The target was the bacterial nucleoid-associated protein FOJ82_15295.

Target sequence: MFEGLDMNALMEQAQKLQADMLKAQQEQAAKTFEGDAGGGLVKVTVSGSGELTDVQIKPEACDPDDTETLAALIIAAFRTAKEQADDAMKAGMPDMPQMPGMPGAPGGIGF

Starting minibinder sequence: SSASIKSRVQKLLDDLQSLQKAGVDEDIIKRILKFLVKRFLKEAAAGGDSGDDADILRKILSAAETKSIDTVLDILKSIISN

Folding the sequences together gives this model.
Amino acid sequence: MFEGLDMNALMEQAQKLQADMLKAQQEQAAKTFEGDAGGGLVKVTVSGSGELTDVQIKPEACDPDDTETLAALIIAAFRTAKEQADDAMKAGMPDMPQMPGMPGAPGGIGF
Amino acid sequence: SSASIKSRVQKLLDDLQSLQKAGVDEDIIKRILKFLVKRFLKEAAAGGDSGDDADILRKILSAAETKSIDTVLDILKSIISN
Repeated sequence: MFEGLDMNALMEQAQKLQADMLKAQQEQAAKTFEGDAGGGLVKVTVSGSGELTDVQIKPEACDPDDTETLAALIIAAFRTAKEQADDAMKAGMPDMPQMPGMPGAPGGIGF
Repeated sequence: SSASIKSRVQKLLDDLQSLQKAGVDEDIIKRILKFLVKRFLKEAAAGGDSGDDADILRKILSAAETKSIDTVLDILKSIISN
């Protein structure tokens, strides 16, 4: 069977998959996700790449003698937003084409 | 009053379960629960709400201080069911 022909097709598919995945990552990173805790006392915004981009804190969450509760509210709001971002990342991943002779099953180039 | 407190306890249950699913540590969940219940108790005292609602809130607060989060969730479910 025809190594040069198969290798050219495999290389083109790998390059297309790589380009599609980069584009999906860029589109995902442009999204934002919000989480809240304490009935809206703290809101956190996370980018689609998981980066913390905003924290909004209502004065009712602030007690100078109990800063640990505010920290807990921020962590909880972040975890909620982060899970939404992670879920959106999974849903946005492109499907991989299957090619005969691919390692992985067989292939070695991962498509 | 009973319907109002059950609605508030349902909201607490849903919020705590969401935090648990998001992977938030039990100690953090319990701190947030205690904070919210203390706020509800202050509102009840200022508004002259029934002693039954305050007793329910004190039961939740005591459980949050002394029991595991899973036991606290069971207590919340029991309050909603009755």

All structures here were computed rather than measured, so every effect on binding should be read as a prediction.

Round 1 tried I32V, which was predicted to be beneficial. In the binder's second helix, I32 had rested against target A72 and L73. Valine, one carbon smaller, met target T69 instead, and the binder shifted. Its D15 now touched target A37 and hydrogen-bonded to the backbone of target G38, and its S18 backbone bonded to target R79, although binder V24 and I28 gave up some packing. The smaller side chain may have let the first helix settle more favorably. This design became the incumbent, the best so far and the base for further edits.

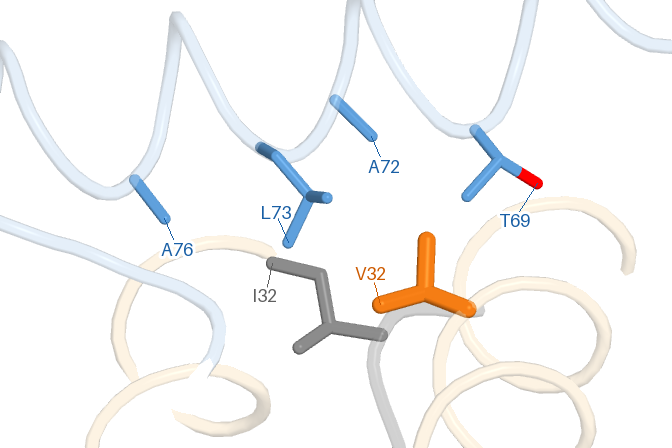
I32V near target T69, A72, L73 and A76, with the old side chain in gray, the new one in orange and target residues in blue. Dashes in these pictures mark polar contacts in a single prediction; the text goes by what most predictions agree on, which may be fewer bonds.

In round 2, S18M/V24A/F35R gave a predicted loss. Binder M18 traded serine's hydrogen bonds to target R79 for packing on A76, R79 and E83, while the shortened loop residue A24 no longer reached target I75. Binder R35 formed a salt bridge with target D66 and a hydrogen bond to the E60 backbone, but lost the contact phenylalanine had made with target L41. The new polar contacts may not have repaid the lost hydrophobic ones, and the incumbent stayed.

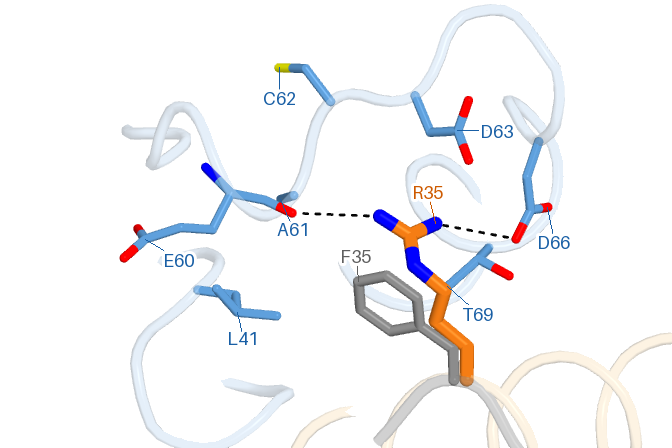
F35R among target residues including L41, E60, D66 and T69.

Round 3 introduced L12M/S18A/L19Q, and predicted affinity was higher. All three sat in the binder's first helix, where position 12 made no steady target contact before or after. Binder A18 lost the hydrogen bonds to target R79 and only grazed T80. Leucine at binder position 19 had covered target A72, I75 and A76, whereas glutamine kept just A76. The binder moved, releasing its D15 contacts, but its K21 gained a salt bridge to target D87 and its A22 engaged target R79 and T80. That new seating may explain the gain, though no single edit could be credited. All three were carried forward.

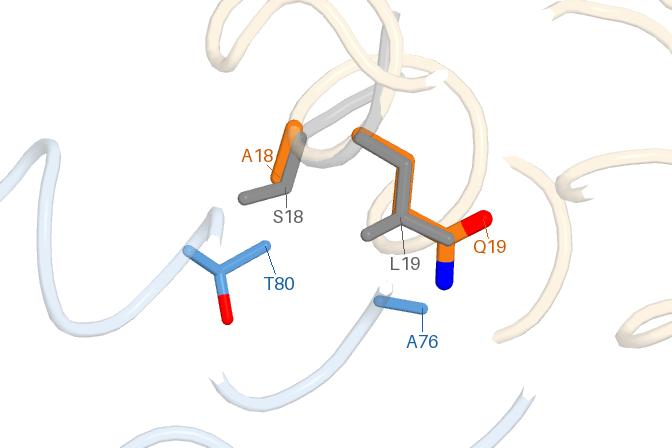
L19Q and S18A near target A76 and T80, with the old binder laid onto the new pose.

The edit in round 4, S81N, was predicted to be neutral. Neither serine nor asparagine at this spot in the binder's fourth helix had steady contact with the target, so one small polar group simply replaced another. It was not kept.

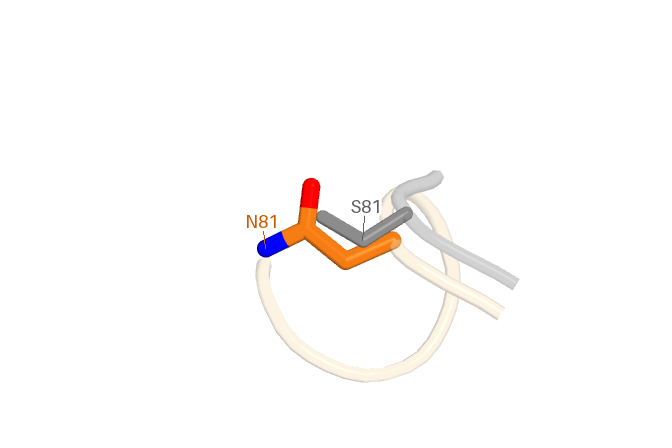
S81N, with no target residue close enough to be drawn.

With Q19L/I28E/R31Q/F35W in round 5, the design was less likely to bind, by the model. Binder L19 regained target A72 and I75 as the pose shifted, but the second helix fared poorly. Binder E28 put a negative charge near target E68 and lost isoleucine's packing on A72 and I75. Binder R31 had formed salt bridges with target D66 and E68, whereas Q31 held nothing steadily. The bulkier binder W35 kept target L41, A61 and T69 but lost G38 and L73. Poorer charge matching was a plausible cause, and the incumbent was retained.

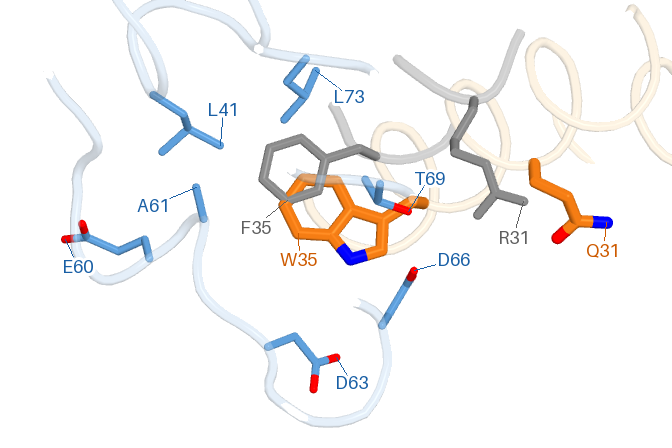
F35W and R31Q with target residues including L41, A61, D66, T69 and L73.

Round 6 tested R8Y, and predicted affinity was about the same. Position 8, early in the binder's first helix, stayed clear of the target with either side chain. A hydrogen bond appeared between binder R39 and the backbone of target G39, without evident benefit, and the edit was dropped.

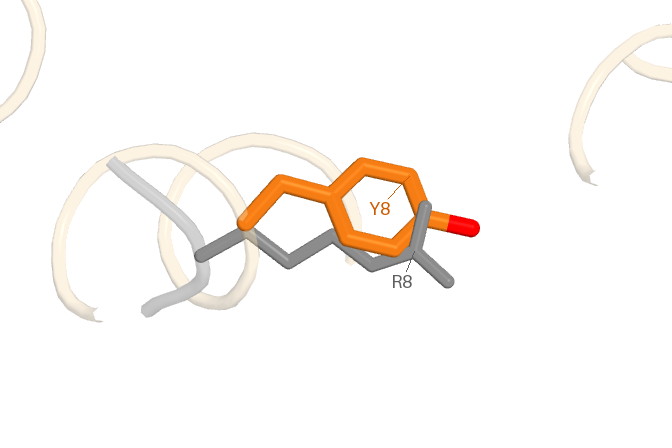
R8Y, with no target residue near enough to appear.

A22R/L36P/R39F, in round 7, brought a large predicted loss. The model could no longer place the binder with confidence, so there were no new contacts to read. Binder A22 had fitted against target R79, T80 and E83, where arginine would add bulk and a positive charge beside R79. Binder L36 had lain on target G38, and binder R39 on target L41. Proline cannot donate a backbone hydrogen bond, so P36 may well have distorted the second helix, but the causes could not be separated. The incumbent stood.

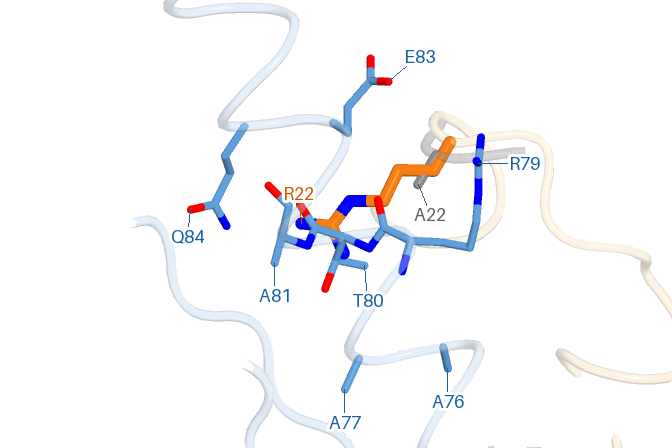
A22R near target R79, T80 and E83, with the variant laid onto the earlier design's pose.

Round 8 made the single edit R31N, predicted to be strongly deleterious. Binder R31 had formed salt bridges to target D66 and E68, hydrogen-bonded to T69, and packed along E68, T69 and A72. Asparagine, short and uncharged, merely brushed A72. With nothing else edited, the loss belonged to this position, which seemed to need arginine's reach and positive charge to engage the target's acidic patch. R31 was kept.

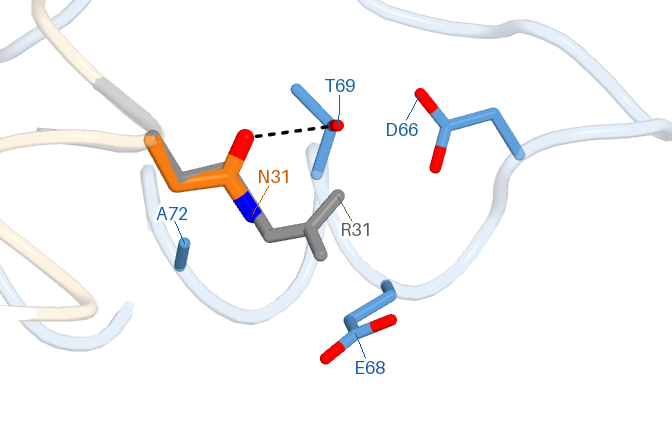
R31N beside target D66, E68, T69 and A72.

For S2P/A22S/E26D/K59A in round 9, predicted affinity was lower. Only position 22 of the binder touched the target. Serine there preserved the backbone hydrogen bond and packing with target R79 but lost T80 and E83, and the salt bridge from binder K21 to target D87 disappeared. In this pose alanine may have fitted better, although the other edits could have acted through the binder's fold. None was adopted.

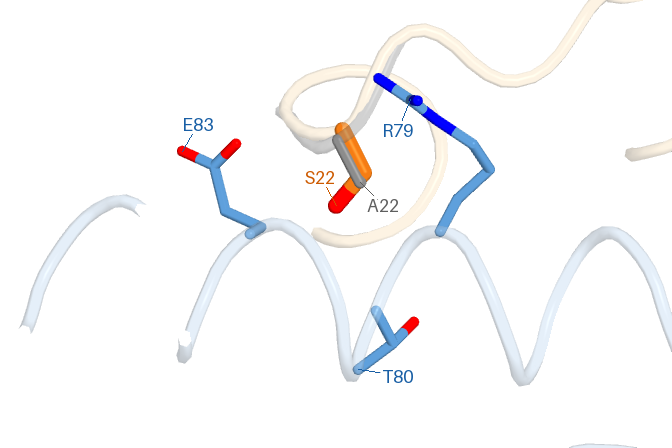
A22S with target R79, T80 and E83.

Round 10 combined I28R/R31L/L36M, and the design was much less likely to bind, by the model. Binder R28 still packed on target A72 and I75, and binder M36 still lay on target G38. Binder L31 retained packing on target E68 and A72 but could form neither the salt bridges nor the hydrogen bond to T69. As in round 8, losing R31 was the likeliest cause, and an arginine one helical turn away did not replace it. The incumbent remained.

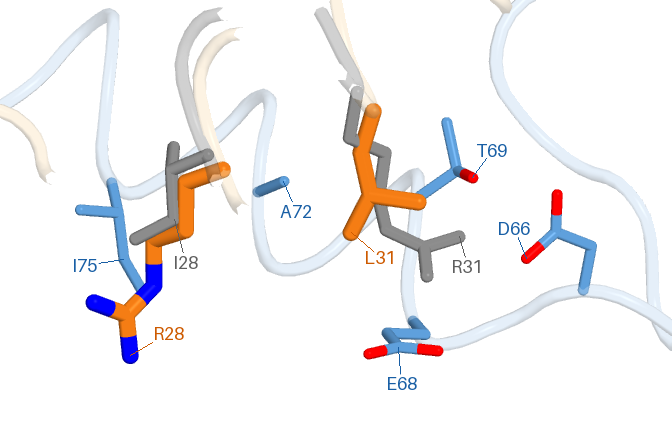
R31L and I28R near target D66, E68, T69, A72 and I75.

I5L/Q19L/I56T followed in round 11, with no predicted gain or loss. Binder positions 5 and 56 were away from the interface. Binder L19 again covered target A72, I75 and A76, and the pose shifted so that binder D15 returned to target A37 and G38 and binder A18 met target A76. In exchange, binder K21 lost target D87 and binder A22 lost R79. The two arrangements appeared roughly equivalent, and the incumbent was left as it was.

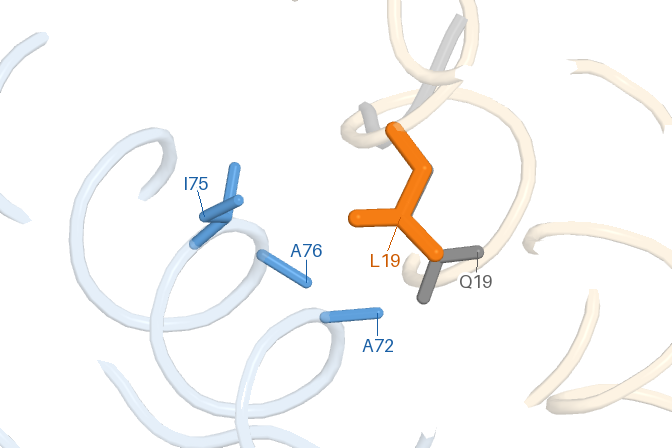
Q19L with target A72, I75 and A76, the old binder laid onto the new pose.

In round 12, A18P/K21R/I28T/L36P was predicted to be strongly deleterious. No reliable placement of the binder emerged. Previously, binder A18 had grazed target T80, K21 had paired with target D87, I28 had packed on target A72 and I75, and L36 had covered target G38. A proline within each interface helix probably disturbed the backbone supporting those contacts, which left the milder K21R and I28T impossible to judge. The set was discarded.

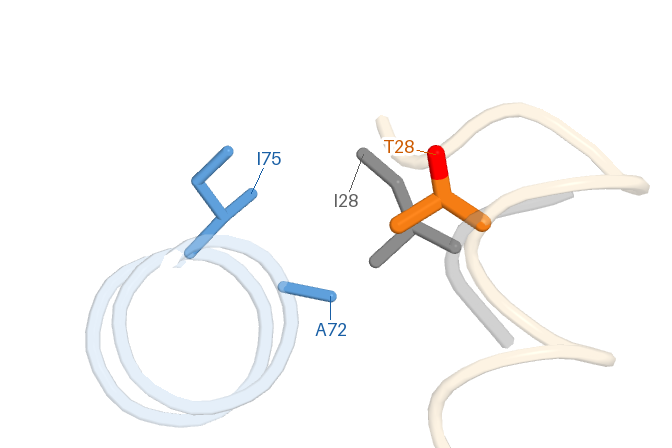
I28T near target A72 and I75, with the variant laid onto the earlier design's pose.

Round 13 tried A22S/I28T/S81N, and predicted affinity was much lower. Binder S22 again held target R79 while losing T80 and E83, and binder K21 again lost target D87. Binder T28 still touched target A72 and I75, though threonine offers less hydrophobic surface than isoleucine. S81N had been predicted neutral alone, which pointed toward the other two edits, but the modest contact changes did not explain so large a drop. The incumbent was unchanged.

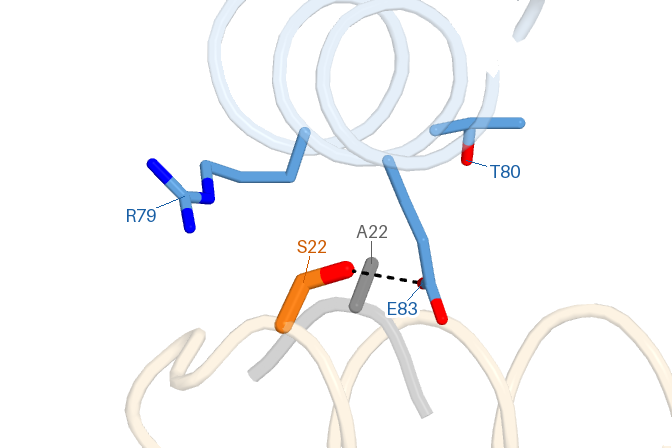
A22S beside target R79, T80 and E83.

K11I/Q19L/A22S/I28T, in round 14, produced a predicted gain. Binder K11 had made no steady contact, whereas I11 packed on target G39, whose lack of a side chain leaves the backbone open to a hydrophobic partner. Binder L19 covered target A72, I75 and A76, and the shifted pose restored the contacts of binder D15 with target A37 and G38. Binder S22 hydrogen-bonded to target R79, binder T28 only skimmed target E68 and A72, and binder K21 let go of target D87.

A22S and I28T had just been part of a large predicted loss, so their effect apparently depended on context, perhaps on the pose that accompanied L19. K11I was an appealing explanation for the advance over round 11, but it was never tested alone. All four edits entered the incumbent.

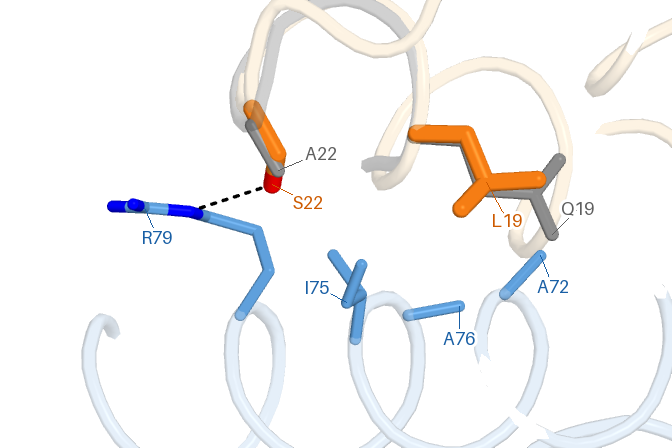
A22S and Q19L near target A72, I75, A76 and R79, with the old binder laid onto the new pose.

Round 15 brought Q20K/R39H/I56T, which was predicted to be neutral. Binder positions 20 and 56 had no steady target contact, and binder H39 packed on target L41 as arginine had, suggesting that packing mattered more than charge there. Binder I11 picked up target G38 as binder L36 lost it, and binder F35 added target L73. The edits were not retained.

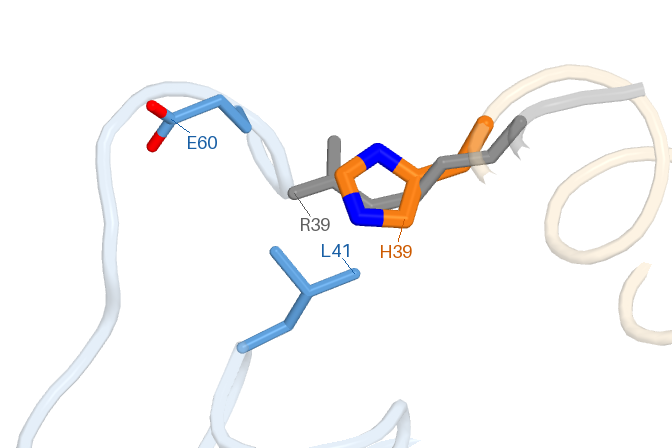
R39H near target L41 and E60.

After S7D/Q17R/G47A in round 16, the design was about as likely to bind, by the model. None of these positions, spread over the binder's first two helices, touched the target steadily before or after, and the incumbent carried on.

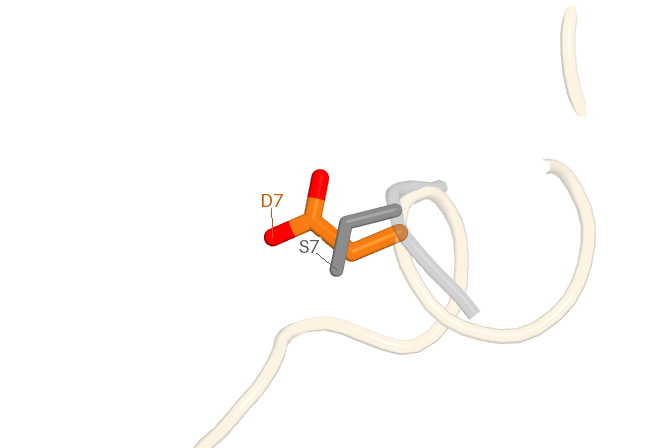
S7D, with no target residue within drawing range.

Round 17 tested L19V/S22V/V24A/L36I, and the result was a large predicted loss. The model found no dependable binding arrangement. Shortening binder L19 and V24 would thin the packing around target I75, and valine at binder position 22 lacked serine's hydroxyl for target R79. Binder L36, over target G38, became a beta-branched residue, as did positions 19 and 22, and such residues tend to suit helices less well. Any of these could have contributed, and the set was rejected.

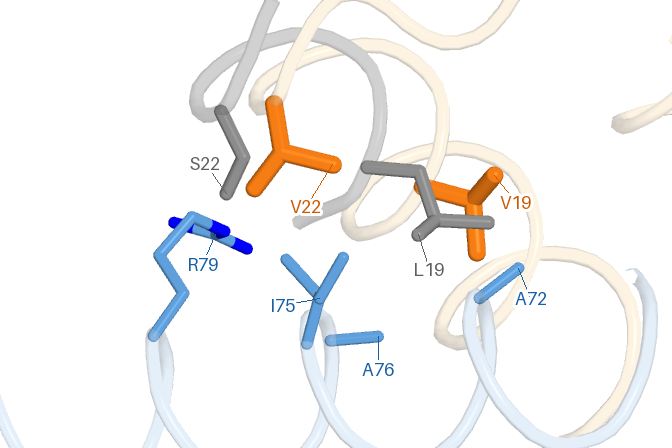
L19V and S22V near target A72, I75, A76 and R79.

The best design overall was the incumbent from round 14, which differed from the start by K11I/L12M/S18A/A22S/I28T/I32V, with position 19 back at leucine. It was far more likely to bind than the starting design, by the model, and its interface was predicted with confidence.

Its sequence: SSASIKSRVQIMLDDLQALQKSGVDEDTIKRVLKFLVKRFLKEAAAGGDSGDDADILRKILSAAETKSIDTVLDILKSIISN

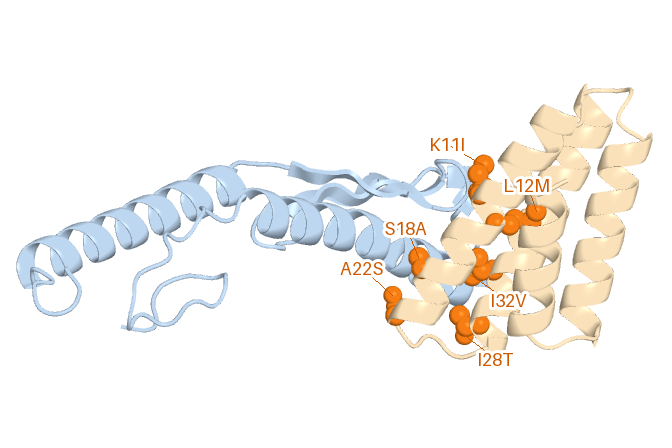
The whole final complex, with the target in pale blue, the binder in pale orange and side chains that differ from the start as orange spheres.

Against this target, the predictions most clearly favored arginine at binder position 31, long and positive enough to bridge target D66 and E68. Beside it they favored hydrophobic packing, with binder F35 on target L41 and T69, binder L36 on target G38, and valine over isoleucine at binder position 32. Binder position 39 needed only a side chain able to rest on target L41, either arginine or histidine.

Along the first helix and the following loop, the favored arrangement set binder L19 on target A72, I75 and A76, with binder V24 also on I75, although glutamine at 19 had supported another pose. Small residues at binder positions 18 and 22 fitted beside target R79, and binder K21 paired with target E83. Binder I11 and D15 engaged the target's A37 to G39 stretch through hydrophobic packing and a hydrogen bond to its backbone.

The predictions argued against removing R31 and, less directly because the edits came in groups, against prolines within the interface helices, an acid at binder position 28, and trimming L19 and V24 together. Edits confined to positions away from the interface offered no predicted benefit, and the value of S22 and T28 appeared to depend on the residues around them.